User: The target is a type II toxin-antitoxin RelE/ParE family toxin from Chloroflexota, possibly just one domain: MPTYEVLLRRRAEKQLDRVPYADHLRIVQALLALQDEPRPAGCRKLFDAIYRIRVGAYRIVYKVDDEKKQVVVGKIARRREDTYKGIGGLFQ
The starting binder is a nanobody: DVQLQASGGGSVQAGGSLRLSCVASQNIDRFLFMGWYRQVPGSQRERVALIARDYTQYAGSVEGRFTISRDNAKNSIYLQMNNLKPEDSAVYYCRATRRGSYWGQGTQVTVSS

A model of the two together, with the target as the first chain:
């Protein structure tokens, strides 16, 4: 079956580096799962091809390109009121 | 830029073992995933094994026979391939993923009956 390539934008890479060890393992496992199913149960479409999944207290915002079979992760952050502001700019 | 250099391929009889190595040009702690893929002519590359820090994942066809590992001091990952079967014959590629996807040169594995 075709699988997706999961890539991190610079912001998401830096955010992942700051995540505590136990949360880091859970987040990496969730990112690996996106390779096989980019729209898992419980994901939420935000707009366009941009989605969000939850991993504990963290939210992962990513964009899906089905033609290129790519998932580009734009944000990895704890839940906050402004988690989704400026999402369009995360992938520009 | 990231450069990956794969080695360790060769010819063995079925039931034999091989160990592949992949050396990265930079610290492998920086990658989200590293792994091994393989390709036979006329087919797409298929994922064989992945490693991300303490987490490993294997294709079902190789689980229990292949082991991926890493050595951060040597900027390397390895694939120990035991109990090789003719269907394991392929060109094996190492891959690293961070902001982009980086591929090593292929190394041929040929398993004869």
């Amino acid at each position: 079956m075709p699988t997706y390539e999961v890539l991190l934008r610079r912001r998401a890479e830096k955010q992942l580096d700051r995540v505590p060890y136990a949360d880091h393992l859970r987040i990496v496992q969730a990112l690996l799962a996106l390779q096989d199913e980019p729209r898992p149960a419980g994901c939420r479409k935000l707009f366009d091809a941009i989605y969000r999944i939850r991993v504990g207290a963290y939210r992962i915002v990513y964009k899906v390109d089905d033609e290129k079979k790519q998932v580009v992760v734009g944000k990895i952050a704890r839940r906050r009121e402004d988690t989704y502001k400026g999402i369009g700019g995360l992938f520009q | 830029d990231v450069q990956l250099q794969a080695s360790g391929g060769g010819s063995v009889q079925a039931g034999g073992s091989l160990r592949l190595s992949c050396v990265a040009s930079q610290n492998i702690d920086r990658f989200l995933f590293m792994g091994w893929y393989r390709q036979v002519p006329g087919s797409q590359r298929e994922r064989v094994a992945l490693i991300a820090r303490d987490y490993t994942q294997y294709a079902g066809s190789v689980e229990g026979r292949f082991t991926i590992s890493r050595d951060n001091a040597k900027n390397s990952i390895y694939l120990q391939m035991n109990n090789l079967k003719p269907e394991d014959s392929a060109v094996y590629y190492c891959r690293a993923t961070r902001r982009g996807s980086y591929w090593g040169q292929g190394t041929q594995v040929t398993v004869s009956s």
How does it sit?

Expert: Every structure and binding outcome here is predicted from a modeled interface, not measured. Numbering is sequential along each chain, with no antibody scheme.

Binder CDR3 lies along the target's E5–L8 strand. Its R98 pairs backbones with target L8, R98 and R99 form salt bridges with target E13, and R95 and S101 engage target E5. In CDR1, L32 and F33 cover target L8, L31, L32 and Q35. CDR2 meets the helical face from target Y21 to L32, and framework R47 pairs with target D36. This design is the first reference for comparison.

User: Is the F33L/L50G/R98F variant a stronger binder than the reference, or a weaker one?

Expert: A much weaker one, by prediction, with no reliable pose. In the reference, binder F33 rests on target L31, L32 and Q35, L50 grazes the same patch, and R98 pairs with target E13. Phenylalanine cannot make that salt bridge and glycine may loosen the fold, but no mutation can be blamed individually.

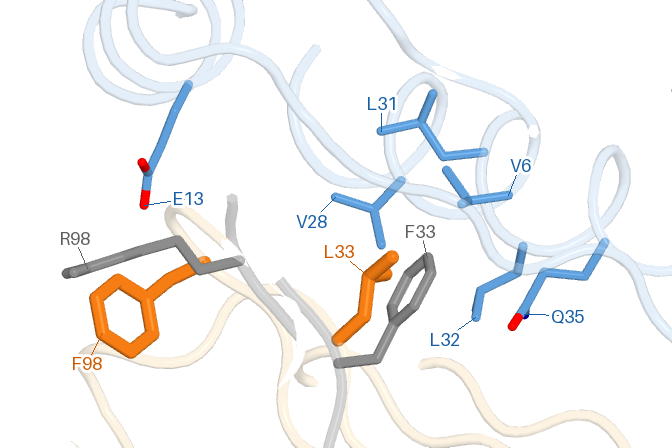
F33L and R98F near target E13, L31, L32 and Q35, with old side chains gray, new ones orange and target residues blue. The close-ups each come from a single predicted structure, whose polar contacts are dashed; only those that persist from model to model count as bonds in the text.

User: Is the binder improved by L32M/L50F/R99K?

Expert: It appears not; predicted binding worsens. Binder L32 normally fits against target L8 and L31, and R99 pairs with target E13. Methionine stays hydrophobic and lysine stays positive, while position 50 gains bulk. Shape may be the problem, though the new pose is too uncertain to tell.

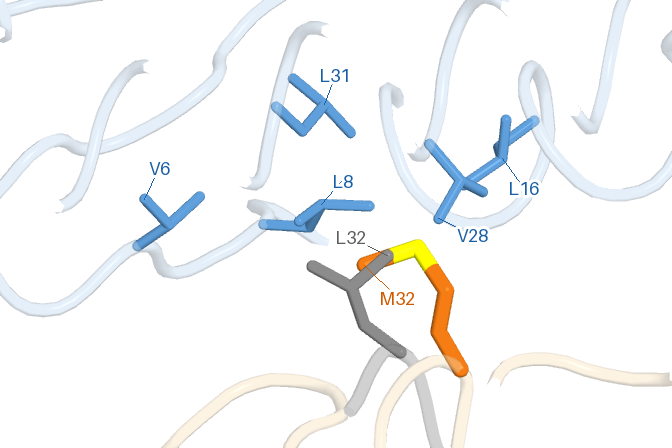
L32M among target V6, L8, L16, V28 and L31.

User: Could S101T boost affinity?

Expert: No, predicted binding stays about level. Threonine keeps the hydroxyl and its hydrogen bond to target E5, while losing serine's packing there. The extra methyl seems to add nothing, so the reference keeps S101.

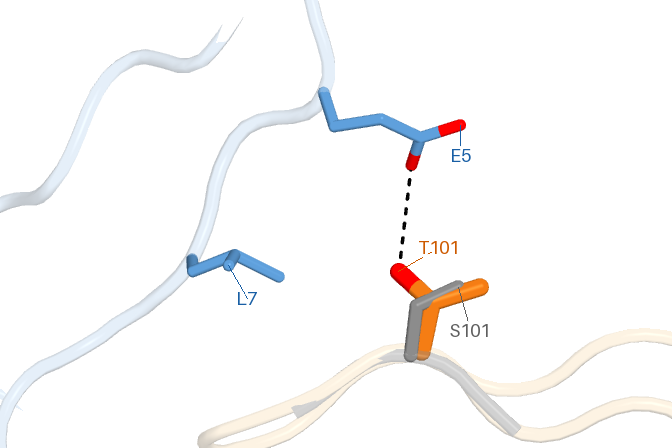
S101T beside target E5 and L7.

User: Up, down or flat: binding after R30S/D54E/Q57D?

Expert: Down, in the prediction, and the placement becomes unreliable. In the reference, binder D54 hydrogen-bonds to target Y21, R30 only brushes target E13, and Q57 has no lasting contact. Glutamate may overshoot Y21, or the added negative charge may matter.

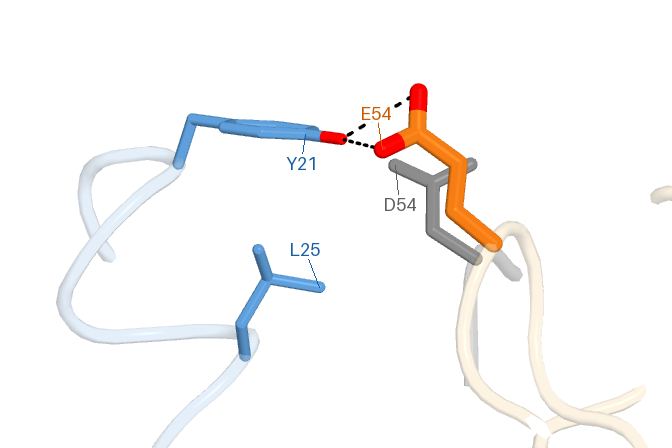
D54E beside target Y21 and L25.

User: How would you characterize the impact of R95E on the bound state?

Expert: Its predicted stability is essentially unaltered. The salt bridge to target E5 disappears, and E95 finds no steady partner. Target Q35 meanwhile gains a hydrogen bond from binder R47 and loses contact with F33. The salt bridge seems dispensable here, but with no gain, R95 stays.

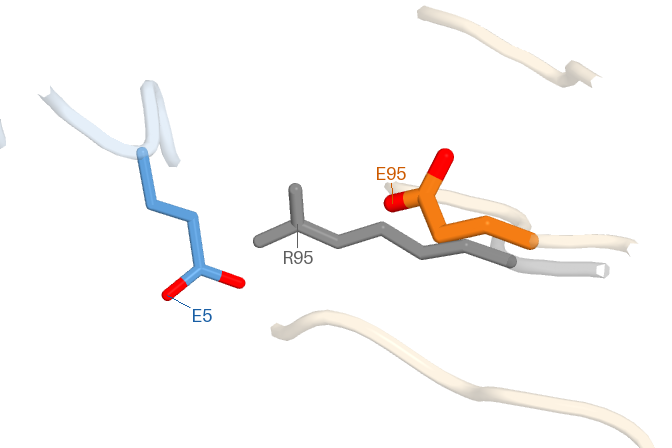
R95E beside target E5.

User: Which describes L32Y/Y55V/R98S, stronger or weaker?

Expert: Stronger, as modeled, and it becomes the reference. Binder Y32 keeps target L8, trades L31 for L16 and H24, and hydrogen-bonds to H24. V55 settles on target L25 and V28, where tyrosine lay on Q29 and L32. S98 retains the backbone pairing with target L8 and replaces the E13 salt bridge with a hydrogen bond. Binder R53 also gains a salt bridge to target D17, while F33 exchanges target Q35 for L8. A closer hydrophobic fit may explain the gain, but the three mutations share the credit.

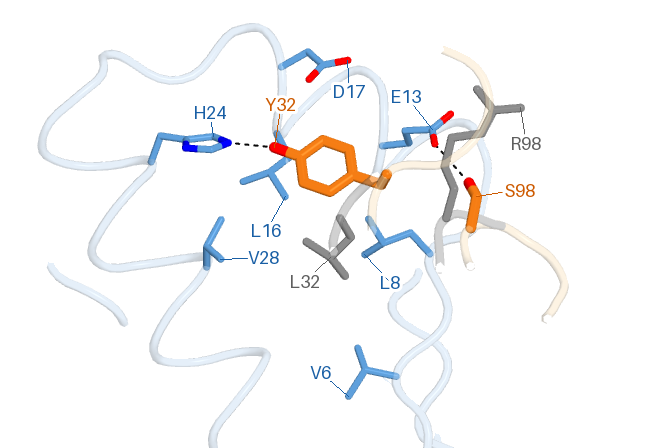
L32Y and R98S near target L8, E13, L16 and H24.

User: Does D54E/V55P/G100I improve the binder?

Expert: It appears not; predicted binding worsens sharply, leaving no dependable pose. Binder V55 sits on target L25 and V28 in the reference, while D54 and G100 only skim target Y21 and L7, respectively. Proline could distort CDR2, although D54E also features in an earlier loss.

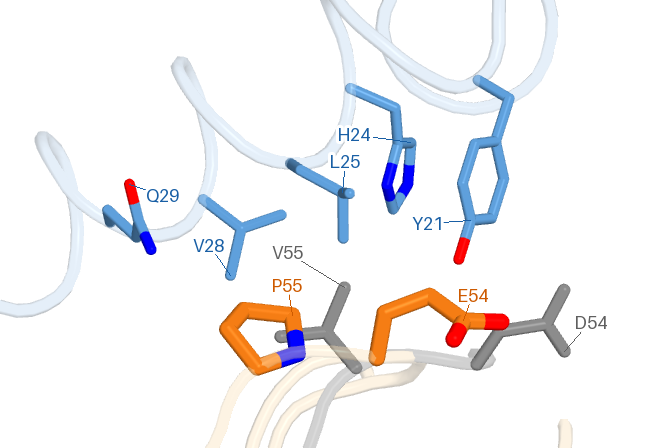
V55P and D54E near target Y21, L25 and V28.

User: Could F33Y/Q57R/G100L raise affinity?

Expert: Yes, a large rise is predicted, making this the new reference. Binder Y33 keeps target L32, leaves L8 and uses its hydroxyl to hydrogen-bond with Q35. R57 lies on target L32 as glutamine did, and L100, like glycine, hardly meets target L7.

Elsewhere, binder Y32 leaves target L16 and H24 to pack on L31 and hydrogen-bond with the V6 backbone. Binder D54 regains its bond to target Y21, and R53 loses target D17. This resettling may help, but no single mutation is isolated.

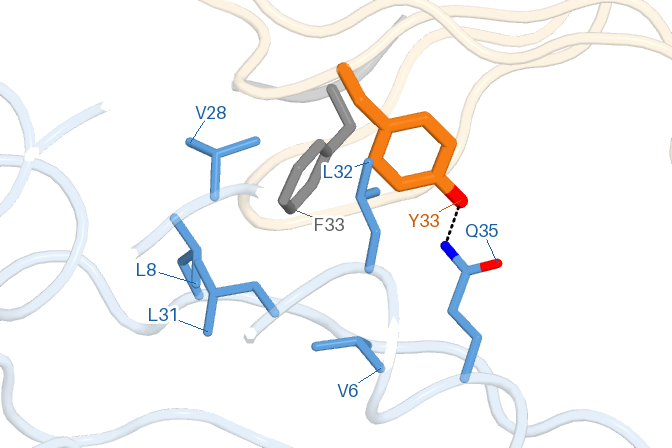
F33Y near target L8, L31, L32 and Q35.

User: Up, down or flat after R95P?

Expert: Far down, by prediction, with no trustworthy pose. The salt bridge to target E5 cannot survive, but R95E loses it harmlessly in the starting design. The likelier cause is proline itself, which lacks a backbone NH and may disrupt the strand entering CDR3.

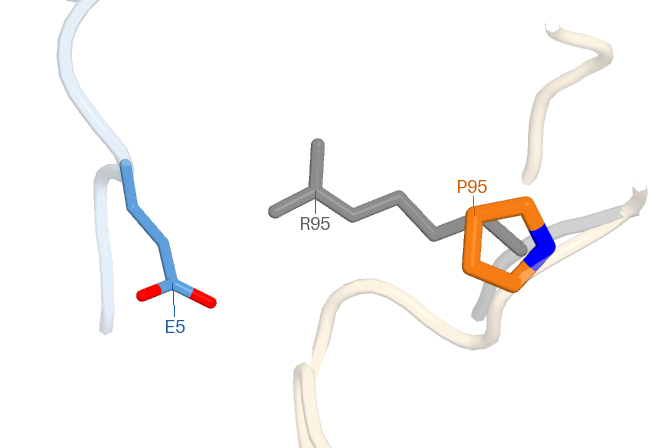
R95P beside target E5, with the variant laid onto the reference's pose.

User: What does Y32Q/V55I/R99W do to the bound state?

Expert: It is predicted to be strongly destabilized, and the binder cannot be placed reliably. Glutamine removes the ring with which binder Y32 covers target L8 and L31. Isoleucine enlarges V55's side chain next to target L25. Tryptophan removes the charge that pairs R99 with target E13. Any of these could contribute.

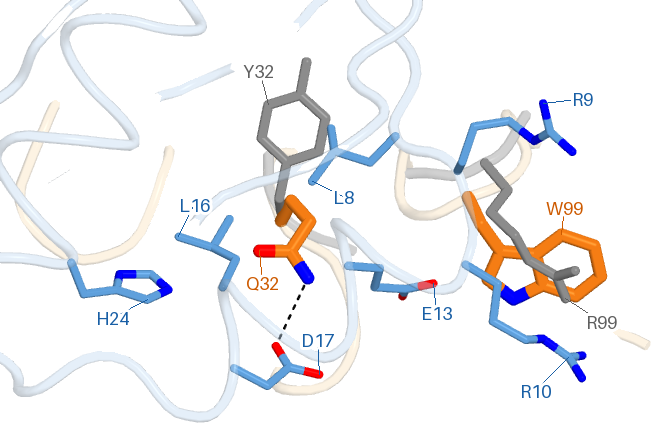
R99W and Y32Q near target L8, R10, E13 and L16.

User: Is the Y33L variant stronger or weaker?

Expert: Stronger, in the prediction, so it takes over as the reference. Leucine keeps the packing on target L32 without the Q35 hydrogen bond. Binder D54 gains packing on target Y21, while R57 loosens from target L32 and R99 loses its salt bridge to target E13. The contacts do not clearly explain the gain; perhaps a smaller aliphatic side chain fits more easily. Leucine here also belongs to the poorly performing F33L/L50G/R98F, so that loss probably reflects the other mutations or the different background.

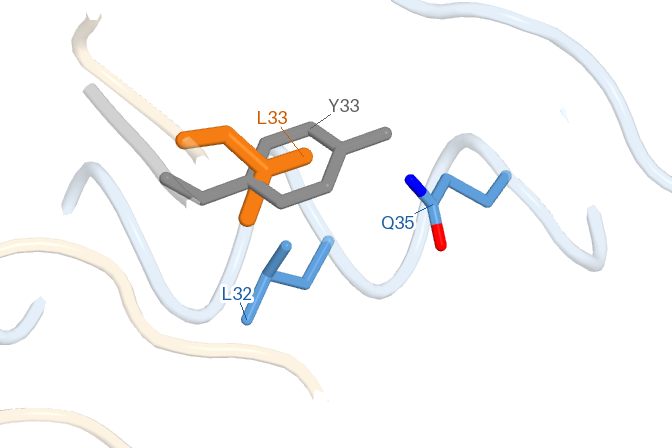
Y33L beside target L32 and Q35.

User: Is the binder improved by L33Y/T97K/S101T?

Expert: It appears not; predicted binding falls steeply, and no credible pose emerges. L33Y undoes the preceding gain at target L32, while S101T is neutral alone in the starting design. That leaves T97K as a suspect for the size of the drop, since it puts a long, charged side chain where threonine skims hydrophobic target V6 and L7.

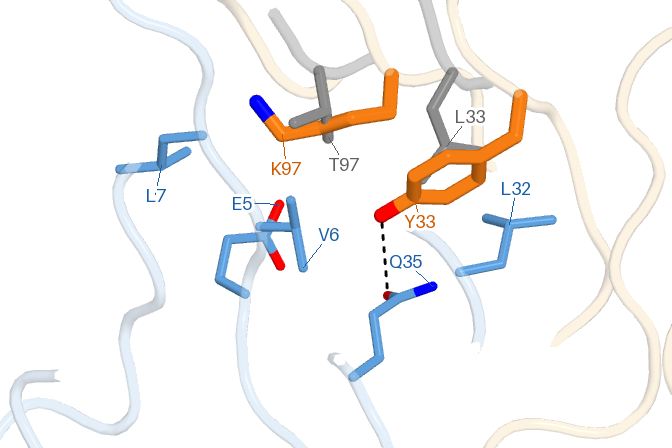
L33Y and T97K near target V6, L7, L32 and Q35.

User: Could R57S/R99S/S101A boost affinity?

Expert: No, a large reduction is predicted. Binder S99 gives up arginine's packing on target R10 and E13, and A101 cannot hydrogen-bond to target E5. Position 57 makes only faint contact either way. CDR3 probably loses its hold at both ends of the target strand.

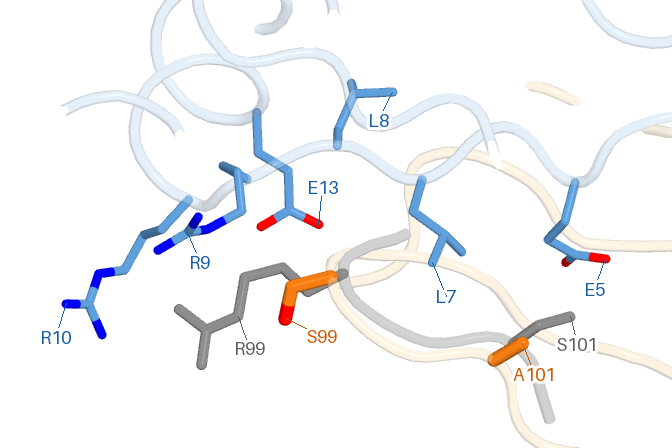
R99S and S101A near target E5, L7, R10 and E13.

User: Up, down or flat for Y32T/A52K/S98M?

Expert: Sharply down, as computed, without a convincing pose. Threonine is probably too short to replace binder Y32 across target V6, L8 and L31. Lysine brings bulk and charge to where A52 meets target V28. Methionine lacks the hydroxyl that links S98 to target E13. Their separate costs are unknown.

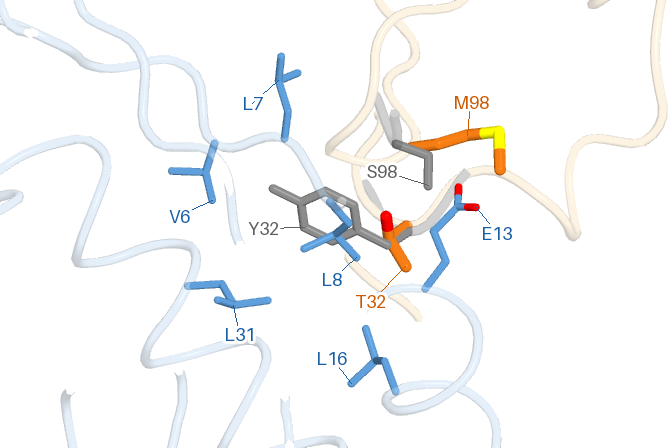
Y32T and S98M near target V6, L8, E13 and L31, with the variant laid onto the reference's pose.

User: How does D54L/R99Y/S101H affect the bound state?

Expert: The prediction is strong destabilization. Binder L54 packs on target L25, abandoning the hydrogen bond to Y21. Y99 pairs backbones with target L8 but leaves R10 and E13, and H101 rests on target E5 and L7 without serine's hydrogen bond. Binder R57 regains target L32, while V55 loses target Q29. The new packing apparently cannot replace the specific polar contacts.

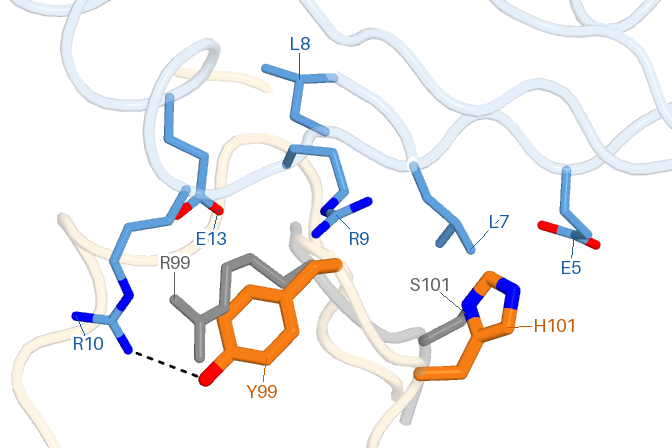
R99Y and S101H near target E5, L8, R10 and E13.

User: Is L50Y/V55I/R95Y a stronger binder or a weaker one?

Expert: A far weaker one is predicted, in a shifted pose. Binder Y50 presses on target L32, which leucine only grazed. I55 keeps target L25 but loses V28 and Q29. Y95 gives up the salt bridge to target E5, and R47 loses its own to target D36. New contacts from binder Y32, Y37 and R45 to target L16, Q35 and M1, respectively, do not seem to compensate. The added bulk may push the nanobody out of place.

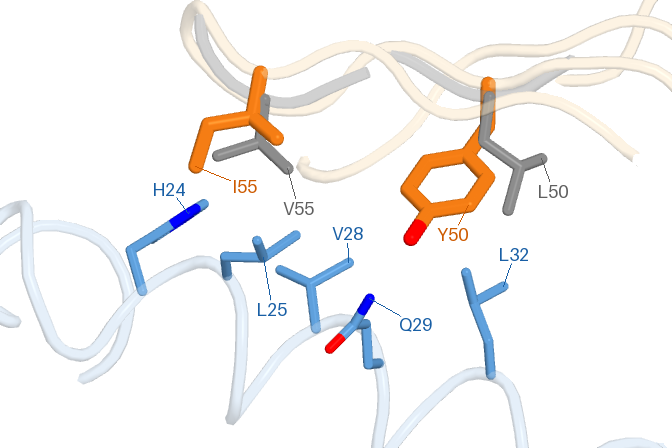
V55I and L50Y near target L25, V28, Q29 and L32, with the old binder laid onto the new pose.

User: Which design is best overall?

Expert: The one carrying L32Y/F33L/Y55V/Q57R/R98S/G100L. It has a confidently modeled interface and is predicted to bind far better than the start.
Its sequence is: DVQLQASGGGSVQAGGSLRLSCVASQNIDRFYLMGWYRQVPGSQRERVALIARDVTRYAGSVEGRFTISRDNAKNSIYLQMNNLKPEDSAVYYCRATSRLSYWGQGTQVTVSS

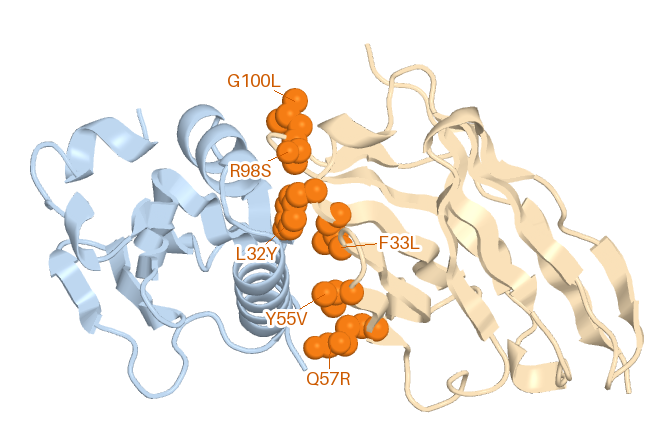
The final complex, with the target pale blue, the binder pale orange and side chains that differ from the start as orange spheres.

User: What does this target want from a binder?

Expert: The predictions favor a closely fitted hydrophobic center. Tyrosine at binder position 32 covers target V6, L8 and L31 and bonds to the V6 backbone. Leucine at 33 meets target L32, and the compact A52 and V55 lie against the target's L25–Q29 helical face.

Around that center, they favor well-placed polar groups: binder D54 for target Y21, R47 for target Q35 and D36, and a small hydroxyl at 101 for target E5. Binder S98 pairs backbones with target L8 and hydrogen-bonds to E13, while R99 packs on target R10 and E13 despite sharing R10's charge. Salt bridges from 95 and 98 appear less essential.

The predictions argue against proline at 95 and, more tentatively, proline at 55, extra bulk at 50, 52 or 55, lysine at 97, and replacing Y32, D54 or R99. Those tentative warnings come from combined mutations, so they identify risks without proving individual causes.